# Reviewing a nanobody against a bacterial HMA domain protein

The starting design is a nanobody (VHH) of 125 residues, modelled against a bacterial HMA domain-containing protein. Every structure and outcome here is computed, and none has been measured.

Target sequence: MTKYTLVVDGMMCGMCESHVNDAVRKAFPVKKVTSSHSRKQTVVVAEEPIDEARLRQVIDATGYTVQSVSCEPYEKKGLFSWGK

Starting design: QVQLQESGGGTVQPGGSLKLSCSAAPEYGYDIFVMGWFRQAPGQEREFVAGILWDDGTTYYADSVKGRFTISRDNAMNAVYLQMNSVKAEDTAVYYCAAEASDLFVDSGEPERYWGQGTQVTVSS

Folding the sequences together gives this model.
């Protein structure tokens, strides 16, 4: 999986966060999306790689501004294997 | 942070049944990877009992409980359950709910393990 972290300017409340999250869910088959207006961040987890340019376009279309996008590999392994 | 709260502990006769519950209250932005149960009897190390992968529901059991205990989840309620059937004296322990989770807002954040307070299960005739 891949974790995308976007710096998003213009979100002012939880309704803004939901608006961004819903736009991302509508446009991409994401595993998880979460936004924080206080952190100016949207985080997207997807099993298949997402085109970063299109991800930016989708969020910009909500009326907020993507200032940067970064990504990293994301593995949902525990600190150690349970039962193994 | 993820807060975990267990319930359902008590006294049960050998061969009886008991159901434990654990609810998780993750802080906003936390992603839960796995939830499950450990137990600790007096004078023993805490040992794994059962676990469930949060996304696909794959279950794991300690050999000592296979066929007797069943772990299940309710993703909507952020809850995990342990159905304990055919209980034995050696099942007497404090049962701890555990979760492993990471904060999505932290870059390269490693998952951390969170524990509940524990609930006592006593098997006695």
């Amino acid at each position: 999986m891949t974790k995308y972290t976007l710096v998003v300017d213009g979100m002012m409340c939880g309704m803004c966060e939901s608006h961004v999250n819903d736009a991302v869910r509508k446009a991409f088959p994401v595993k998880k999306v979460t936004s924080s207006h206080s952190r100016k961040q949207t985080v997207v987890v997807a099993e298949e790689p997402i085109d970063e340019a299109r991800l930016r376009q989708v969020i910009d279309a909500t009326g907020y501004t993507v200032q940067s996008v970064s990504c990293e590999p994301y593995e949902k392994k525990g600190l150690f294997s349970w039962g193994k | 942070q993820v807060q975990l709260q267990e319930s359902g502990g008590g006294t049960v006769q050998p061969g009886g049944s008991l159901k434990l519950s654990c609810s998780a209250a993750p802080e906003y932005g936390y992603d839960i990877f796995v939830m499950g149960w450990f137990r600790q009897a007096p004078g023993q190390e805490r040992e794994f009992v059962a676990g469930i992968l949060w996304d696909d529901g794959t279950t794991y059991y300690a050999d000592s409980v296979k066929g007797r205990f069943t772990i299940s989840r309710d993703n909507a309620m952020n809850a995990v359950y342990l159905q304990m059937n055919s209980v034995k004296a050696e099942d007497t322990a404090v049962y701890y709910c555990a979760a492993e989770a990471s904060d999505l807002f932290v870059d390269s954040g490693e998952p951390e393990r969170y524990w509940g307070q524990g609930t006592q299960v006593t098997v006695s005739s």

Residues are numbered sequentially along each chain, not by an antibody scheme.

The binder covers the target's strands and the loop near its C-terminus. On the strands, CDR3 residues Leu104 and Phe105 lie against a patch around target Thr34 and Val43, while CDR1 reaches target Lys32, Ser35 and Tyr74. In the loop, target Lys76 pairs with binder Asp31 and Asp55, and target Trp82 rests among CDR and framework side chains, including Val34, Phe38 and Phe48.

Each variant is made from the parent, meaning the best design so far, and is compared with it. All mutations are in the binder.

## Y28K

Y28K, in CDR1, is superior to the starting design by the score. Tyr28 hydrogen bonds to target Thr34 and the backbone of Ser35. Lys28 keeps the backbone bond and forms a salt bridge with Glu17 on a target helix, so a long, positive side chain probably suits this spot. Elsewhere, binder Leu104 gains contact with target Val45, and binder Asp31 loses its salt bridge to Lys32. This variant becomes the parent.

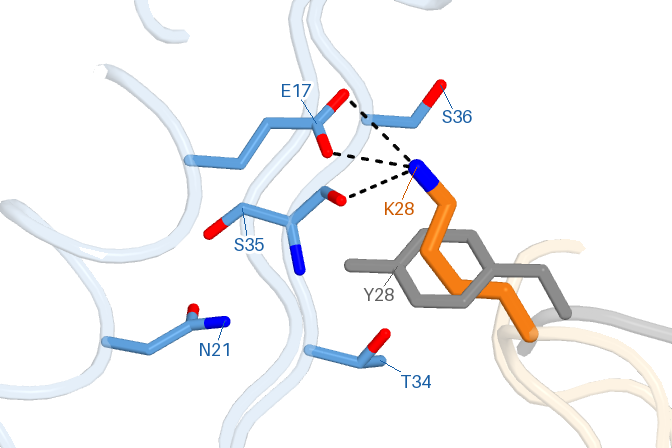
Y28K beside target Glu17, Thr34, Ser35 and Ser36, with the old side chain in gray, the new one in orange and target residues in blue. Here and below, any dashes link polar atoms that lie close in one sampled model; the text goes by what most predictions agree on, which may be fewer bonds.

## K28L + D55W + S108D

Together, K28L + D55W + S108D are inferior by the score. Leu28 touches target Ser36 but cannot pair with Glu17. In CDR2, Trp55 spreads over target Met1, Lys31, Val45, Tyr74 and Lys76 at the cost of the Lys76 salt bridge, and three CDR1 contacts with that lysine also go. In CDR3, Asp108 loses the serine's hydrogen bond to target Glu72. The added packing apparently fails to replace these polar contacts, though no single mutation can be blamed.

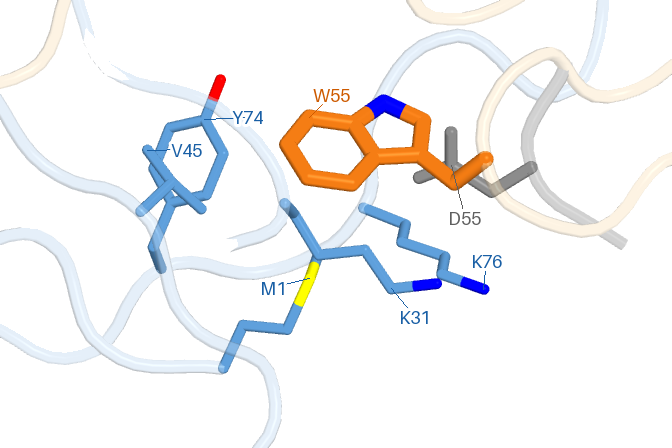
D55W with target Met1, Lys31, Val45, Tyr74 and Lys76.

## D31E

The CDR1 mutation D31E makes a variant inferior to the parent. Asp31 lies against target Lys32, hydrogen bonds to Tyr74 and forms a salt bridge with Lys76. Glu31 keeps only the Tyr74 bond, and the backbone of binder Ile32 also lets go of Lys76. Since the charge is unchanged, the extra methylene probably puts the carboxylate out of position.

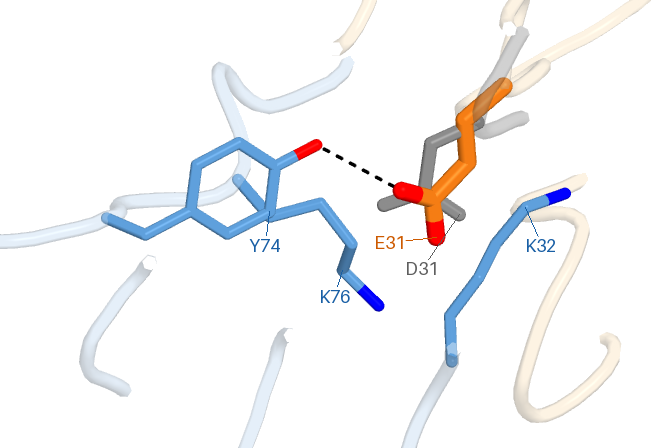
D31E among target Lys32, Tyr74 and Lys76.

## S102V

With S102V in CDR3, the variant is superior by the score. Ser102 only grazes target Tyr74, whereas Val102 packs against it. A small nonpolar branch plausibly fits the aromatic ring better than a hydroxyl does. The parent now carries Y28K + S102V.

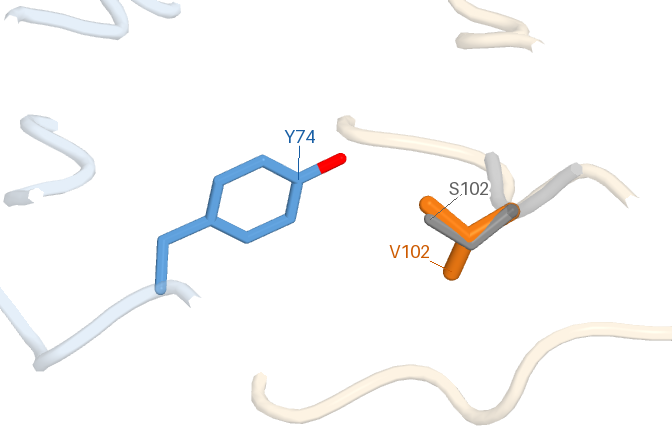
S102V next to target Tyr74.

## E100Q

E100Q, also in CDR3, scores about level with the parent. Both side chains hydrogen bond to the backbone of target Leu79, while the packing shifts from Leu79 and Phe80 to Gly78, Leu79 and Trp82. An amide can make this bond too, which suggests the charge matters little here. The parent keeps Glu100.

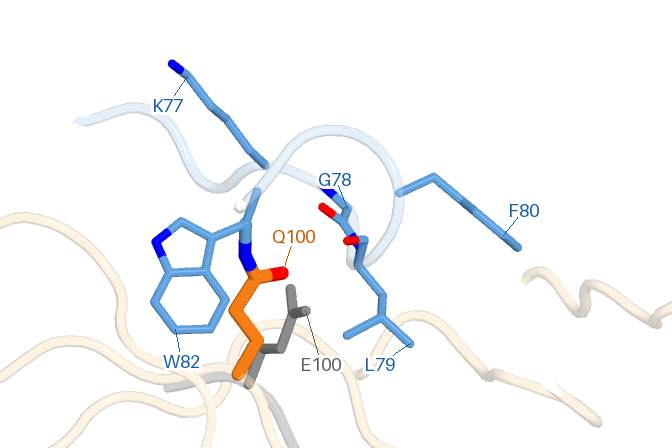
E100Q along the target loop at Gly78, Leu79, Phe80 and Trp82.

## R113I

The score hardly moves with R113I. Arg113, late in CDR3, packs against target Phe80, and Ile113 merely brushes Trp82. The arginine's contact seems to contribute little in this parent, and the mutation is not kept.

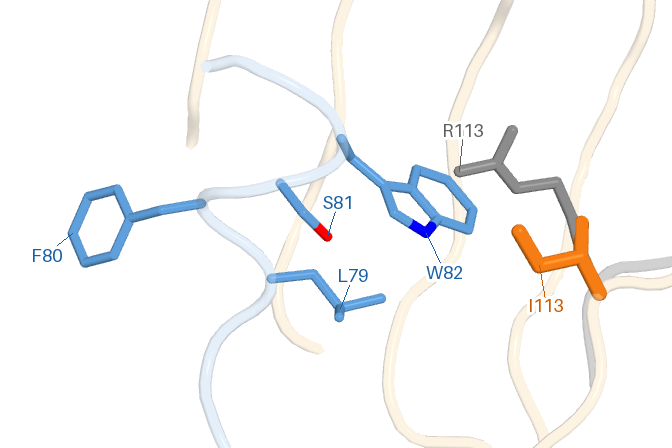
R113I near target Leu79, Phe80, Ser81 and Trp82.

## G29D + G36R + V102Y

Combining G29D + G36R + V102Y gives a far inferior score. In CDR1, Asp29 stays as marginal to target Thr34 as the glycine, and Arg36 bonds to the backbone of Ser81. Tyr102 leaves target Tyr74 for Lys76 and the Lys77 backbone. New contacts appear at target Trp82 and Lys84, but binder Phe33, Leu104 and Ser108 each lose one on the strands. The larger side chains may disturb how the binder sits, although their separate effects are unknown.

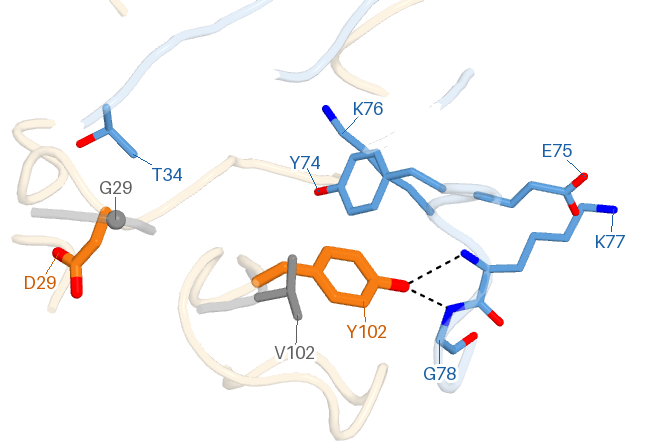
V102Y and G29D with target Thr34, Tyr74, Lys76 and Lys77.

## V34M

V34M in CDR1 is neither superior nor inferior to any clear degree. Methionine packs against target Phe80 and Trp82 just as valine does. The site appears to accept either nonpolar side chain without rewarding the longer one, so Val34 stays.

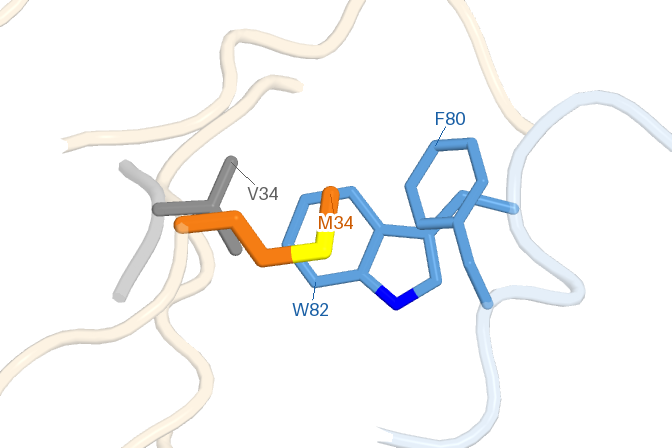
V34M against target Phe80 and Trp82.

## V34I + D55E + L104F

The variant V34I + D55E + L104F is far inferior by the score. It has no reliably predicted placement, so its contacts cannot be read. In the parent, Val34 meets the target loop, Asp55 pairs with target Lys31 and Lys76, and Leu104 nestles among target Lys3, Lys32, Val43, Val45 and Tyr74. A phenyl ring may be too large for that enclosed site, but either of the other mutations could contribute.

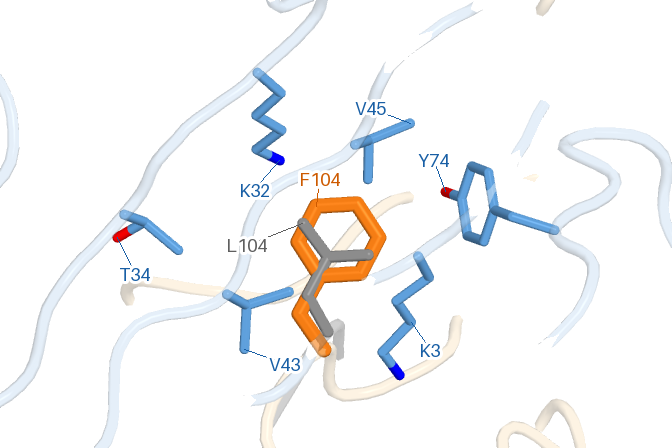
L104F with target Lys3, Lys32, Val43, Val45 and Tyr74.

## D55P

On its own, D55P is inferior to the parent. Pro55 still touches target Lys76, but the salt bridges to Lys31 and Lys76 are gone, as is the backbone bond from binder Ile32 to Lys76. Losing an acid beside two lysines is the likely cost, and proline may also constrain CDR2.

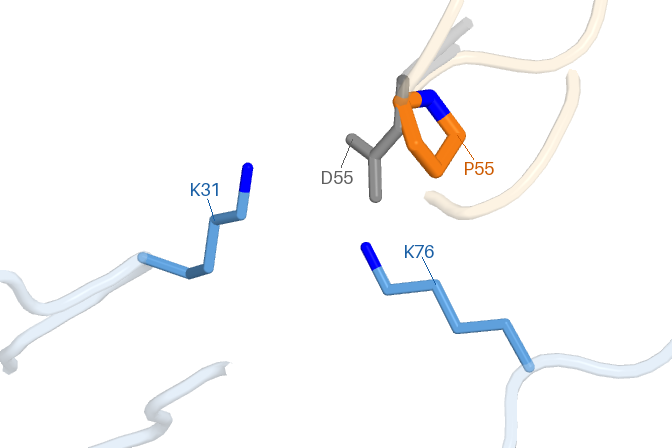
D55P beside target Lys31 and Lys76.

## F33N + A99Y + V106E

By the score, F33N + A99Y + V106E is an inferior combination. Phe33 in CDR1 packs against target Tyr74, Lys76 and Lys77, while Asn33 touches Lys76 and Leu79. In CDR3, Tyr99 gains only a glancing contact with Trp82, and Glu106 keeps the backbone bond to Lys3. Binder Val102 also leaves Tyr74, and Ser108 loses its backbone bond to Glu72. A looser hold on this target strand may explain the result.

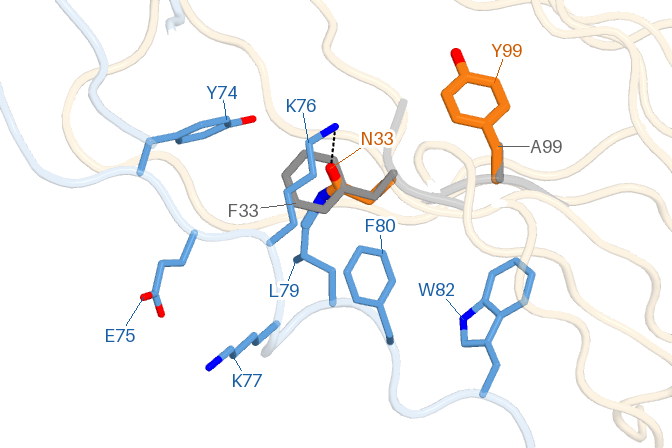
F33N and A99Y with target Tyr74, Lys76, Leu79 and Trp82.

## F105L

F105L in CDR3 yields an inferior score. Phe105 covers target Thr34, Ser35, Ser36, Arg39, Gln41 and Val43. Leu105 adds a backbone hydrogen bond to Arg39 but no longer reaches Ser35, Gln41 or Val43, and binder Lys28 loses its contacts with Ser35 and Ser36. This broad patch seems better served by a flat aromatic ring than by a smaller aliphatic group.

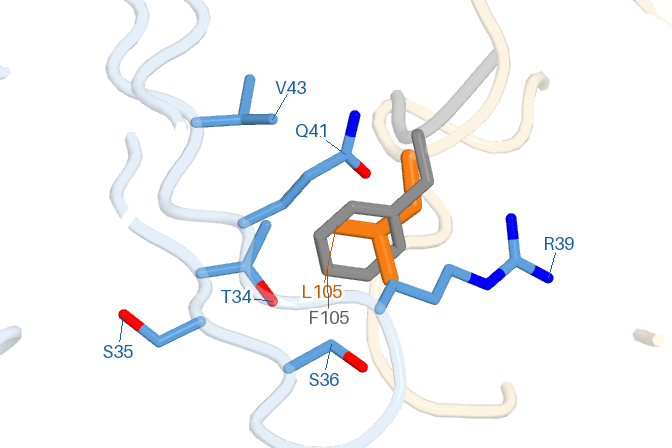
F105L over target Thr34, Ser35, Ser36, Arg39, Gln41 and Val43.

## G51H + E100R + P111G

Made together, G51H + E100R + P111G prove inferior to the parent. His51 in CDR2 packs against target Leu79 and hydrogen bonds to Trp82, and Arg100 trades the Leu79 backbone for bonds to Ser81. Gly111 in CDR3 gives up the proline's packing on Leu79. Binder Phe48 also leaves Trp82, and Val106 loses its backbone bond to Lys3. The new hydrogen bonds apparently do not offset the lost contacts.

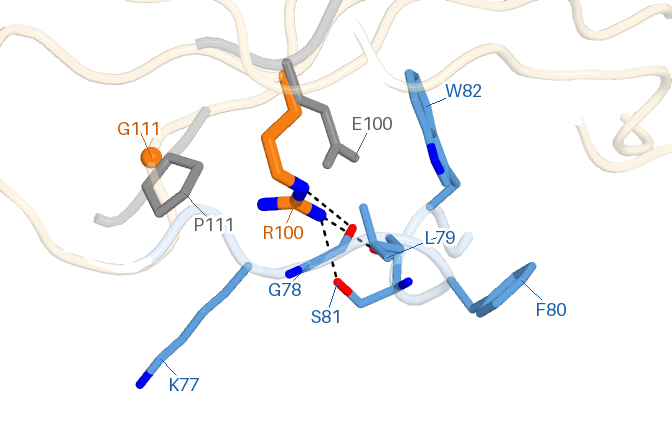
E100R and P111G along target Leu79, Phe80, Ser81 and Trp82.

## F33H + E100D + E110K

The set F33H + E100D + E110K is superior by the score. His33 keeps ring packing against target Tyr74 and Lys76 and adds a hydrogen bond to Tyr74. The shorter Asp100 gives up Leu79 and Phe80 to pack against Trp82 and hydrogen bond to it. Position 110 in CDR3 makes no stable contact with either side chain, and binder Val102 now only grazes Tyr74. The new bonds are a plausible cause, but no mutation is isolated. All three join Y28K + S102V in the parent.

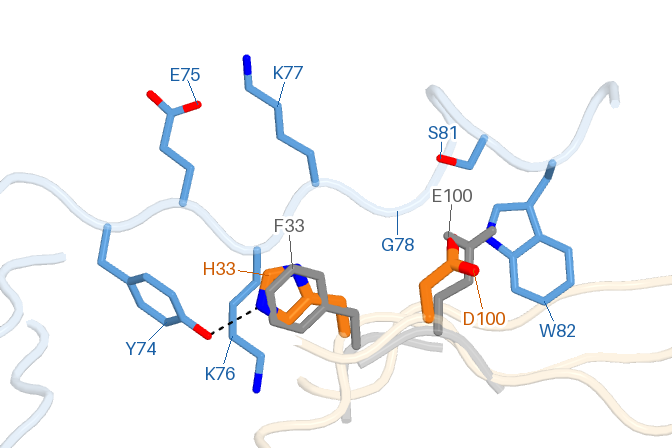
F33H and E100D with target Tyr74, Lys76 and Trp82.

## K28P + D56E + V102A

K28P + D56E + V102A leaves the variant inferior to the new parent. Pro28 just brushes target Thr34, giving up the Glu17 salt bridge and the contacts with Ser35 and Ser36. Position 56 in CDR2 stays off the target, and Ala102 is as marginal to Tyr74 as the valine. Binder Val34 and Pro111 gain some packing on the target loop. Losing Lys28 is the likeliest cause, though it is not tested alone.

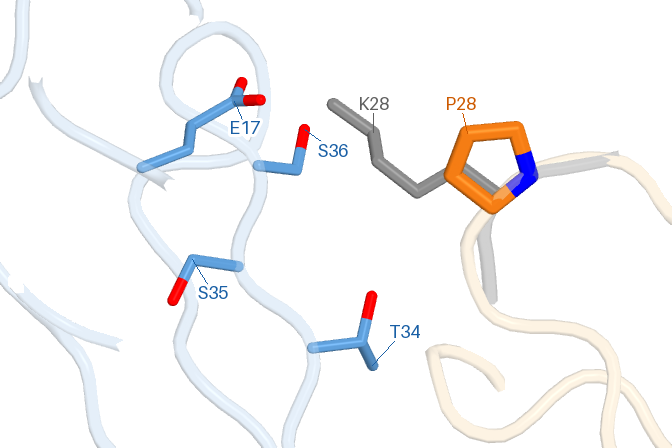
K28P near target Glu17, Thr34, Ser35 and Ser36.

## Y30F + L104F + F105T

With Y30F + L104F + F105T, the score is far inferior. The model cannot place this binder with confidence. In the parent, Tyr30 in CDR1 bonds to target Lys32 through its backbone, which phenylalanine could in principle also do. Suspicion therefore falls on enlarging Leu104 and shrinking Phe105, which together cover much of the target's strand surface.

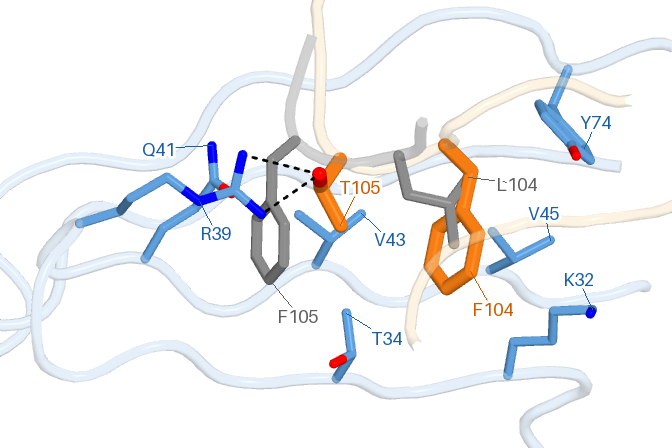
L104F and F105T with target Lys32, Thr34, Arg39, Val43 and Tyr74.

## V102A + L104F + F105V

The CDR3 mutations V102A + L104F + F105V make a far inferior variant. Again no dependable binding position emerges. Val102 has little contact to lose, while Leu104 and Phe105 pack extensively in the parent. All three variants carrying L104F behave this way, which points to the bulk at 104, but each carries other mutations too.

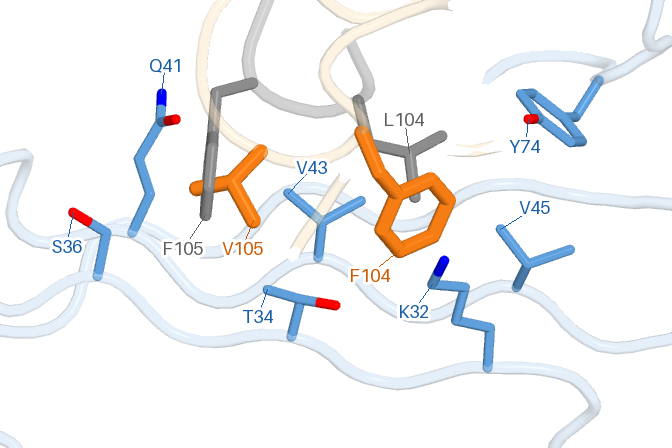
L104F and F105V with target Lys32, Thr34, Val43, Val45 and Tyr74.

## D55I + D107N + R113V

Against the parent, D55I + D107N + R113V scores as inferior. Ile55 packs against target Met1 and Lys76 without the salt bridge. Asn107 in CDR3, like the aspartate, only skims target Lys3, Thr5 and Glu72. Val113 loses the arginine's bond to the Ser81 backbone and most of its Trp82 contact. Binder Asp100 also loses its bond to Trp82, while Leu53 picks up Leu79. The result fits the earlier losses of charge at 55, though a looser hold on Trp82 may share the blame.

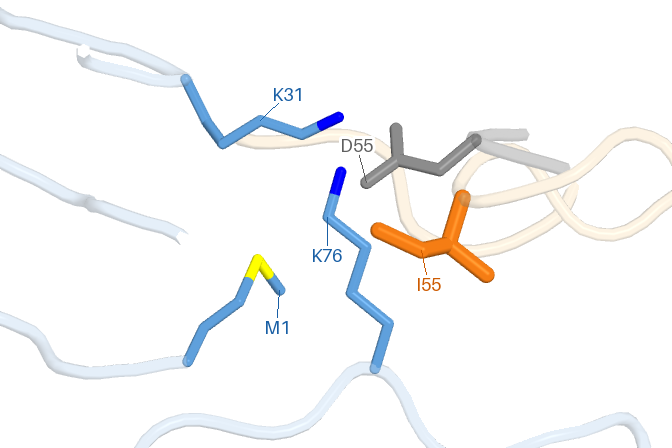
D55I with target Met1, Lys31 and Lys76.

## L53F + D100Y + V106N

L53F + D100Y + V106N comes out inferior by the score. Phe53 in CDR2 makes a new contact with target Lys77. Tyr100 abandons Trp82 and only grazes Ser81, and Asn106 lacks the backbone bond to Lys3. Binder Ser108 loses its bonds to Glu72, and Arg113 leaves Trp82. Losses on both the strands and the loop probably outweigh the added packing, so the parent stands.

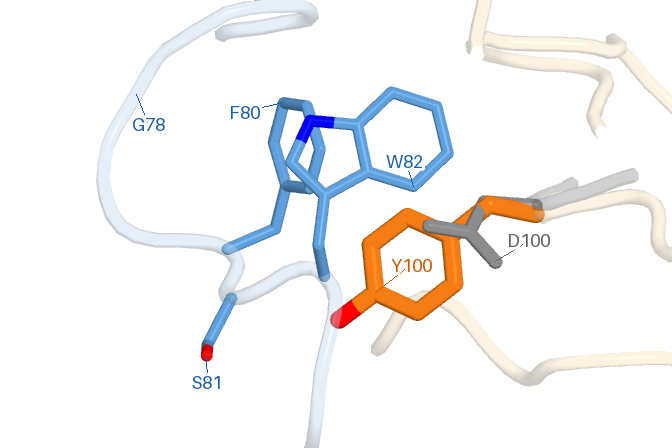
D100Y near target Gly78, Phe80, Ser81 and Trp82.

## The final design

The best design carries Y28K + F33H + E100D + S102V + E110K. It is far superior to the starting design by the score, and its interface is predicted with moderate confidence.

Final sequence: QVQLQESGGGTVQPGGSLKLSCSAAPEKGYDIHVMGWFRQAPGQEREFVAGILWDDGTTYYADSVKGRFTISRDNAMNAVYLQMNSVKAEDTAVYYCAADAVDLFVDSGKPERYWGQGTQVTVSS

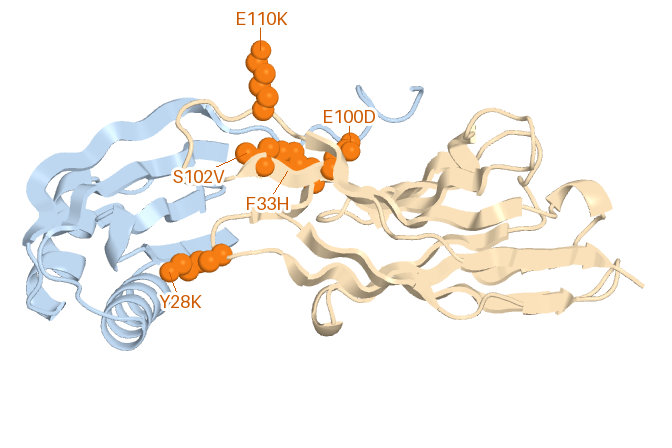
The whole final complex, with the target in pale blue, the binder in pale orange and the side chains that differ from the start as orange spheres.

## What this target wants from a binder

On the strands, the predictions favor keeping binder Leu104 in the site around target Val43, Val45 and Tyr74, with aromatic Phe105 over the adjoining patch. Backbone bonds from binder 104 and 106 to target Lys3, and the bonds from Ser108 to Glu72, accompany this packing.

Around it, they favor matched charges: a lysine at binder 28 for target Glu17, and aspartates at 31 and 55 for target Lys76. Length matters at 31, where glutamate is inferior.

Near target Tyr74, valine is preferred to serine at binder 102, although its contact fades in the final design. His33 offers a ring that also hydrogen bonds. Target Trp82 sits against nonpolar binder residues Val34, Phe38, Phe48 and Ala98 and bonds to Asp100. His33 and Asp100 are supported only as a set with Lys110. The single mutations V34M, E100Q and R113I suggest some tolerance along the target loop.

The predictions argue against shrinking Phe105, removing the acid at 55, or trading salt bridges for nonpolar contact. On evidence from combined mutations alone, they also disfavor phenylalanine at 104, loss of Lys28, and bulky side chains at 100 or 102.